The surface this nanobody covers is made of helix ends and adjoining loops from two parts of one chain. It offers prolines, a methionine, a tryptophan and exposed backbone, along with some acidic side chains. The target is a DUF4240 domain-containing protein from Archangiaceae, or possibly one domain of it.

Target sequence: MNIDQFWILIEASRRVVDPERADGNARRQAEELWKQLSRLPPEEIVEFSAHFQDRMDAAFQWDLWGVAYIVAGGCSDDGFADFRSWLISMGRRVFEDAVANAESLIRVVDAPGVEDVFFEEFRYVPARAYEAMTGCELPPALTAGPAAPTGEKWREEELAHRFPSVWARNEK

Starting nanobody: EVQLVESGGGLVQAGGSLRLFCAASGFLLRDYFVAWLRQAPGKRREWVALIKPDGDIHYADSVKDRFTISRDNAKNTVSLQMNSLKPEDTAIYFCARLGPDVEPLWGQGTQVTVSS

Every structure and outcome here reflects a computed prediction, not a lab measurement. Numbering runs sequentially along each chain rather than following an antibody scheme.

The starting binder uses its framework as well as its three binding loops, the CDRs. Framework W47 lies against target P42, T134 and C136 and hydrogen bonds to Y130. Binder L37 meets target G135, binder R44 forms a salt bridge with target E137, and binder D61 sits near a like charge, target E43. Each round makes swaps in the running best, and they carry forward only if they improve on it.

Round 1 tries F33G/G99L. F33, in CDR1, rests on target M133, while G99, in CDR3, makes a backbone-to-backbone hydrogen bond with target A132. Predicted affinity turns out about the same, so the starting design stays. Neither new residue keeps a steady contact, but binder L50 picks up target T134 and binder K52 picks up target M133, which may offset the losses.

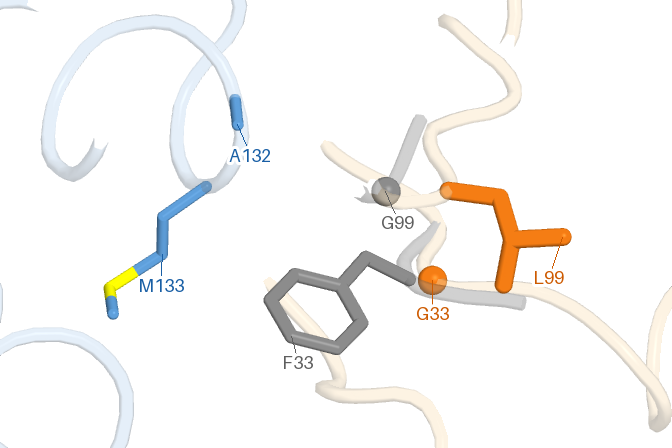
F33G/G99L near target A132 and M133, with old side chains in gray, new ones in orange and target residues in blue. These views use one predicted model apiece and draw its polar contacts as dashes; the description keeps to bonds found in a majority of the models.

Round 2 makes two CDR2 swaps, L50P/Y59E. L50 leans on target P42, and Y59 only grazes target E43. This pair is predicted to weaken the interaction greatly, and no reliable bound arrangement emerges. Proline could distort the strand it sits in, and glutamate could repel target E43.

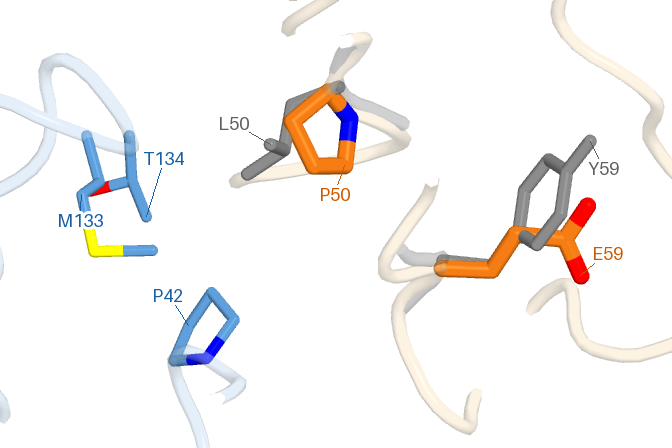
L50P/Y59E overlaid on the earlier pose, with target P42, M133 and T134.

Round 3 moves to CDR3 with L98I/P100F. L98 sits against target T134 and G135, and P100 against target W34. In the prediction, this binder falls far short of the running best and cannot be placed with confidence. Isoleucine branches closer to the backbone and phenylalanine adds bulk, so either might spoil the fit.

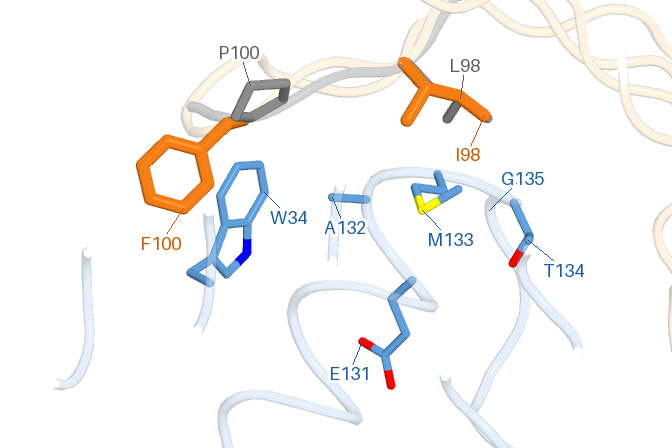
L98I/P100F overlaid on the earlier pose, with target W34, T134 and G135.

Round 4 tests Y59R/P100G, replacing the tyrosine that skims target E43 and the proline on target W34. Predicted binding increases, and this becomes the running best. R59 has no steady partner and G100 only brushes target W34 and A132, but binder F33 now reaches W34. Glycine may let the loops settle differently, and arginine may suit the acidic neighborhood, though neither swap can be credited alone.

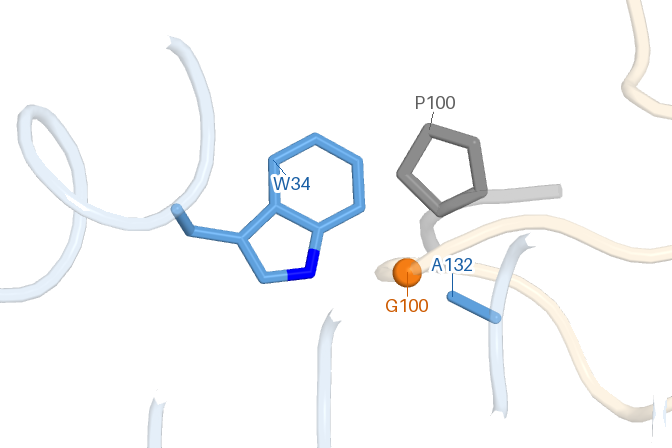
P100G beside target W34 and A132.

Round 5 adds L50V/K52D to that design. Here L50 rests on target M133, and K52, also in CDR2, hydrogen bonds to the backbone of target S38 and R39. With these swaps, binding is expected to weaken sharply, and the pose becomes uncertain. Aspartate cannot donate hydrogen bonds to backbone carbonyls as lysine can, and the shorter valine may leave a gap.

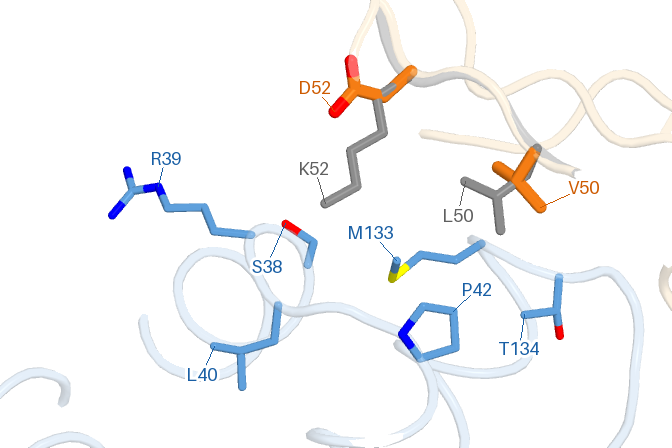
L50V/K52D overlaid on the earlier pose, with target S38, R39 and M133.

Round 6 brings H58Y/G100Y. H58, in CDR2, covers target P41 and P42, while G100 lightly touches target W34 and A132. Computed affinity comes out roughly unchanged, so neither swap is kept. Y58 holds both prolines and adds target L40 and M133, and Y100 meets target E31, W34 and R128. Binder D101 gains a salt bridge to target R128, while K52 loses its bond to target R39. The extra contacts bring no clear predicted benefit.

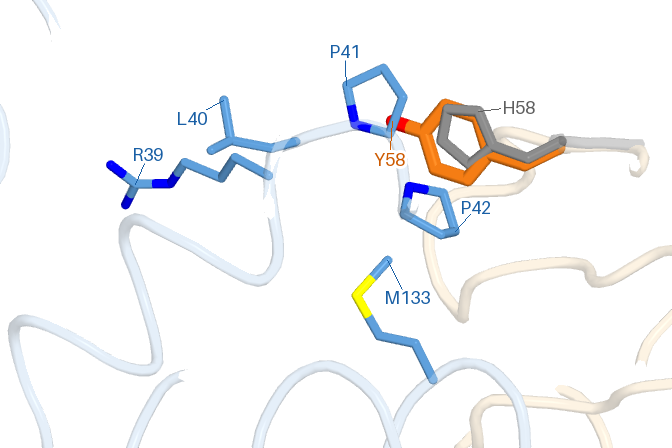
H58Y among target L40, P41, P42 and M133.

Round 7 pairs L50P/G100A, changing the leucine on target M133 and the glycine near target W34 and A132. The modelled interaction weakens drastically, with no dependable pose. Both variants containing L50P have now fared this way, which suggests that proline's constrained backbone fits poorly here.

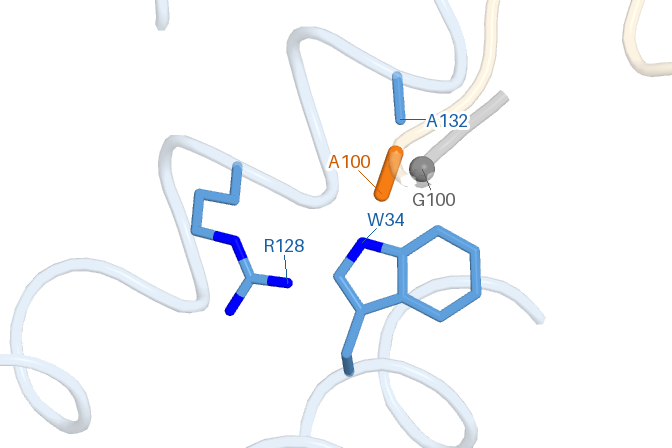
G100A overlaid on the earlier pose, with target W34, R128 and A132.

Round 8 is L98Q/G99M. L98 covers target T134 and G135, and G99 bonds to the backbone of target A132. This binder is predicted to underperform the running best by a wide margin, and its placement is unresolved. Since G99 was replaced without net cost in round 1, putting polar glutamine in leucine's place seems the likelier problem.

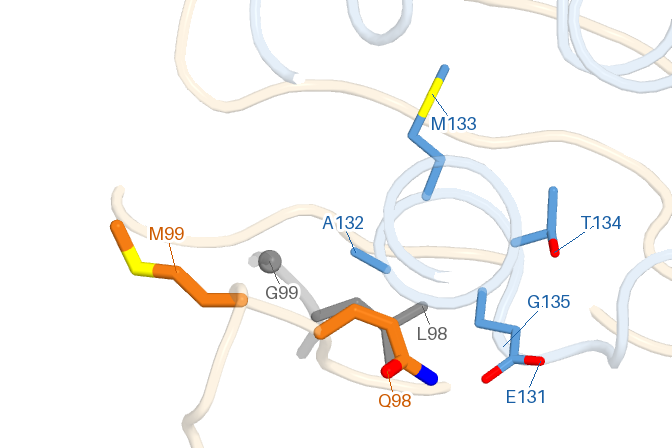
L98Q/G99M along target E131 through G135.

Round 9 tries two conservative swaps, K52R/L98I. The lysine bonds to target S38 and R39, and the leucine lies over target T134 and G135. Predicted binding drops steeply, leaving no trustworthy pose. Charge and hydrophobicity are preserved, so side-chain shape probably matters at one or both positions.

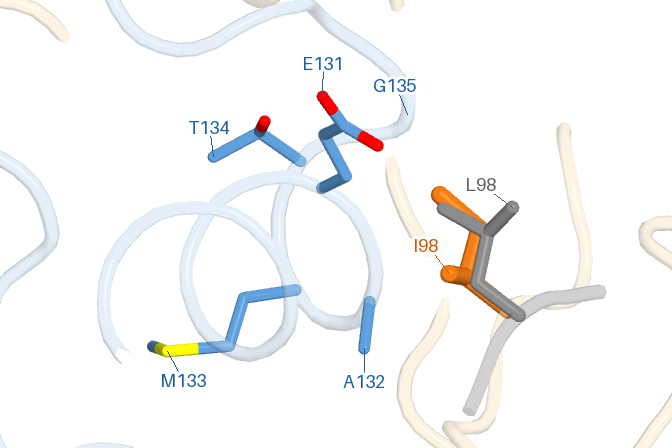
L98I along target E131 through G135.

Round 10 combines F33M/L98I. F33 touches target W34, A132 and M133, next to L98's patch on target T134 and G135. If these swaps go in, binding is expected to become much weaker, and no clear docking position emerges. L98I has now fared badly with three different partners, making it the leading suspect.

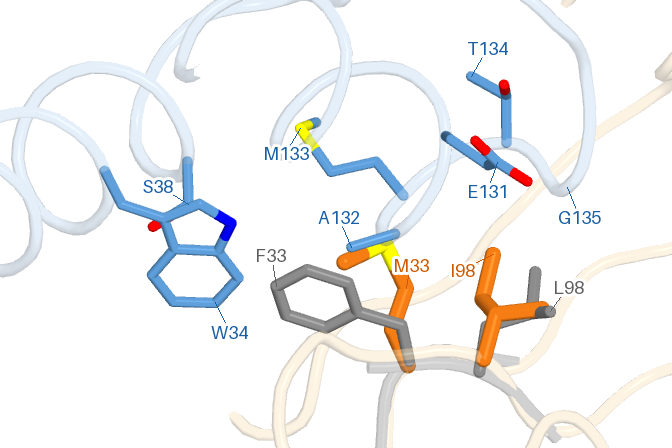
F33M/L98I overlaid on the earlier pose, with target W34, M133, T134 and G135.

Round 11 introduces A35E/L98W. A35, in CDR1, just reaches target M133 and T134, while L98 contacts target T134 and G135. Predicted affinity turns out far lower, without a settled pose. Both replacements are larger and one is charged, so crowding or a buried charge could be responsible.

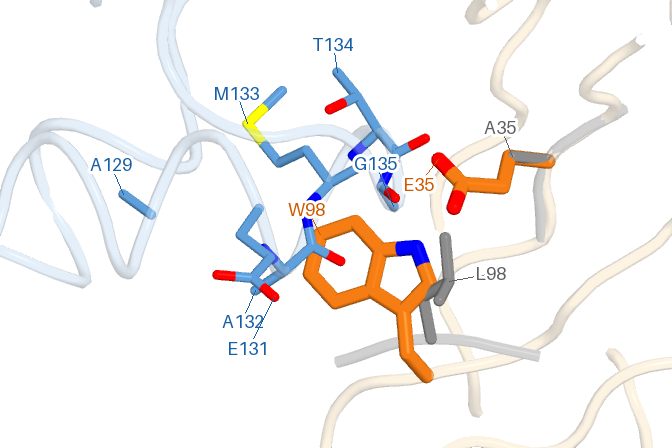
A35E/L98W overlaid on the earlier pose, with target M133, T134 and G135.

Round 12 tests L98F/G100L, replacing the leucine on target T134 and G135 and the glycine beside target W34 and A132. The pair severely weakens the computed interaction, and the binder docks differently. F98 now meets target R39, L40, P41 and M133, while L100 touches target L40 and makes a backbone hydrogen bond to R39. The bulkier CDR3 may no longer fit its original site.

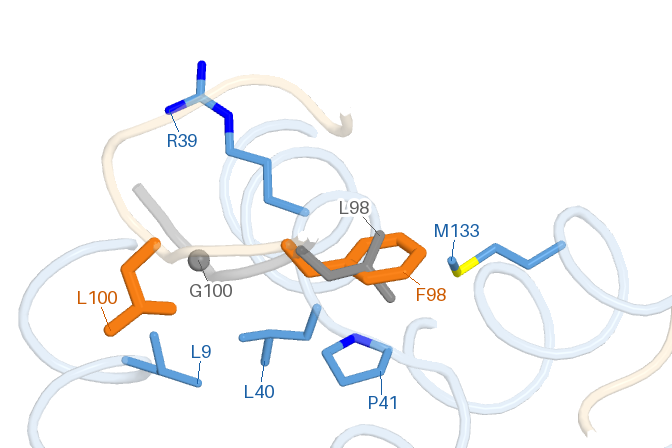
L98F/G100L with the old binder overlaid on the new pose, near target R39, L40, P41 and M133.

Round 13 makes F33Y/G99L. F33 lies against target W34, A132 and M133, and G99 shares a backbone hydrogen bond with A132. In the prediction, this binder underperforms the running best, and its pose changes. Y33 contacts target Q5 and hydrogen bonds to target E44 and the backbone of M1, while L99 rests on target Q5 and L9. G99L was tolerated alongside F33G in the starting design, so the added hydroxyl or the combined bulk may be the trouble.

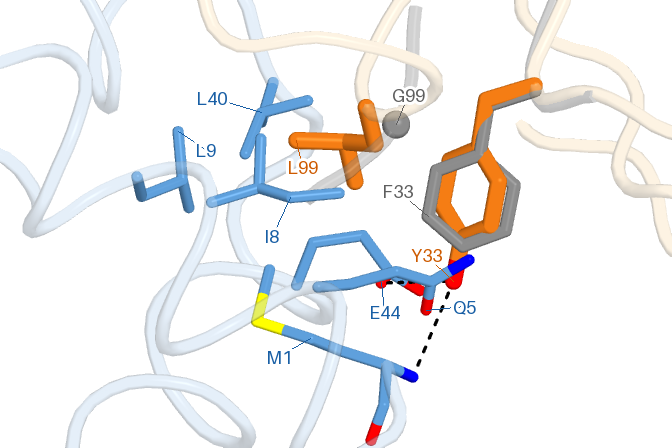
F33Y/G99L with the old binder overlaid on the new pose, near target M1, Q5, L9 and E44.

Round 14 tries H58E/L98I, changing the histidine over target P41 and P42 and the leucine over target T134 and G135. Predicted binding shows a large decrease, and the binder has no convincing placement. L98I may be enough to explain this, though glutamate also removes a ring from the prolines and could repel target E43.

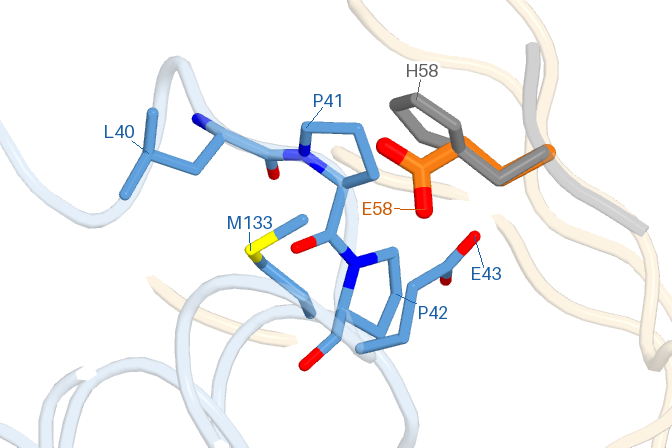
H58E overlaid on the earlier pose, with target P41, P42 and E43.

Round 15 brings F33L/L50I. Both old residues touch target M133, and F33 also reaches target W34 and A132. With these swaps, binding is expected to improve, and they join Y59R/P100G in the running best. L33 keeps only M133, while I50 spans target M133 and T134. In the framework, R44 regains its salt bridge with target E137 and W106 meets target G135, although binder K52 loses its bond to target R39. Reshaping the hydrophobic pair may let the framework sit closer, but the two contributions cannot be separated.

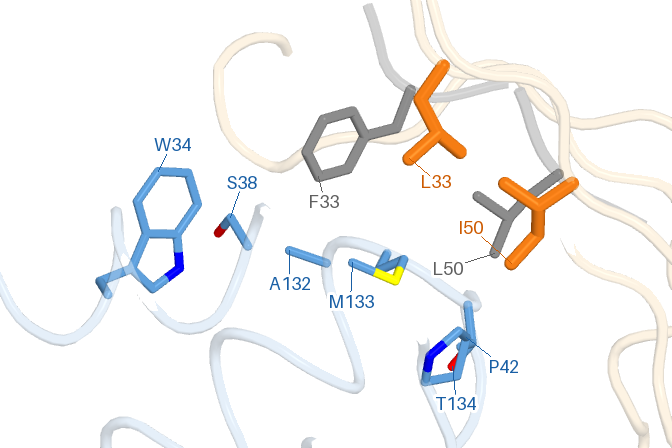
F33L/L50I near target W34, P42, M133 and T134.

Round 16 applies K52T/G100I to this design. K52 bonds to the backbone of target S38, and G100 skims target W34 and A132. Modelled affinity turns out much lower. I100 contacts target W34 and S38, but T52 has no stable partner and binder I50 loses target M133. Threonine is probably too short to stand in for lysine, and the added bulk at 100 may also shift the fit.

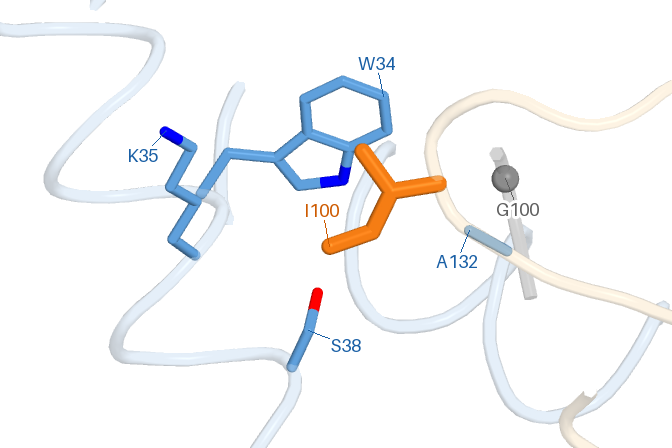
G100I near target W34, K35, S38 and A132.

Round 17 tests L33W/K52F, replacing the leucine on target M133 and the lysine bonded to target S38. These swaps are predicted to weaken the interaction greatly, and the bound arrangement is uncertain. Phenylalanine's side chain cannot make lysine's hydrogen bond, and tryptophan may crowd the methionine.

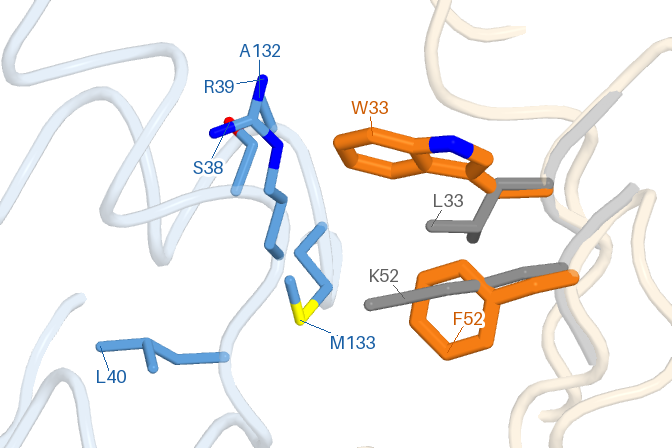
L33W/K52F overlaid on the earlier pose, with target S38, R39 and M133.

The best design overall comes from round 15 and carries F33L/L50I/Y59R/P100G. It has a confidently modelled interface and is predicted to bind better than the start.

Final sequence: EVQLVESGGGLVQAGGSLRLFCAASGFLLRDYLVAWLRQAPGKRREWVAIIKPDGDIHRADSVKDRFTISRDNAKNTVSLQMNSLKPEDTAIYFCARLGGDVEPLWGQGTQVTVSS

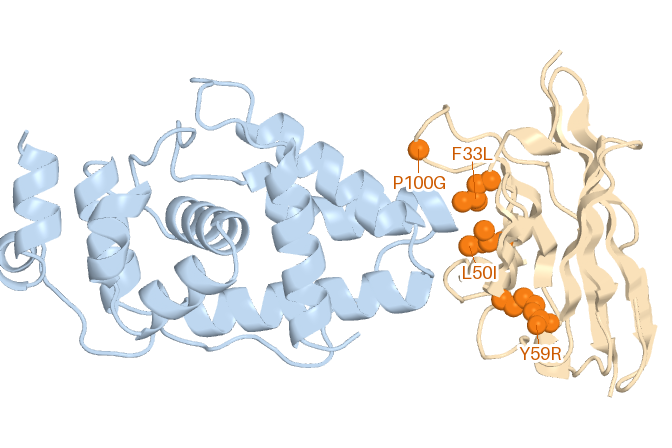
The whole final complex, with the target in pale blue, the binder in pale orange and side chains that differ from the start as orange spheres.

Against this target, the predictions favor closely fitted hydrophobic packing along target M133, T134 and G135. On the binder, that means leucine at 33 together with isoleucine at 50, and leucine at 98. They also favor lysine at 52, long enough to donate a hydrogen bond to the backbone of target S38. Every variant that replaces L98 or K52 is predicted to bind far worse, even with a similar side chain, though each also carries a second swap.

The favored design keeps hydrophobic framework contacts from L37, W47 and W106, and the positive charge of R44 opposite target E137. A ring at binder position 58, histidine or tyrosine, appears to suit target P41 and P42. Arginine at 59 and glycine at 100 are favored as a pair, while G99 supplies a backbone hydrogen bond that is not always essential.

The predictions argue against proline at binder position 50 and suggest caution with acidic side chains at 35, 52 and 58, rings larger than phenylalanine at 33, and any change of shape at 98. They favor modest reshaping around target M133 over adding bulk to collect more contacts.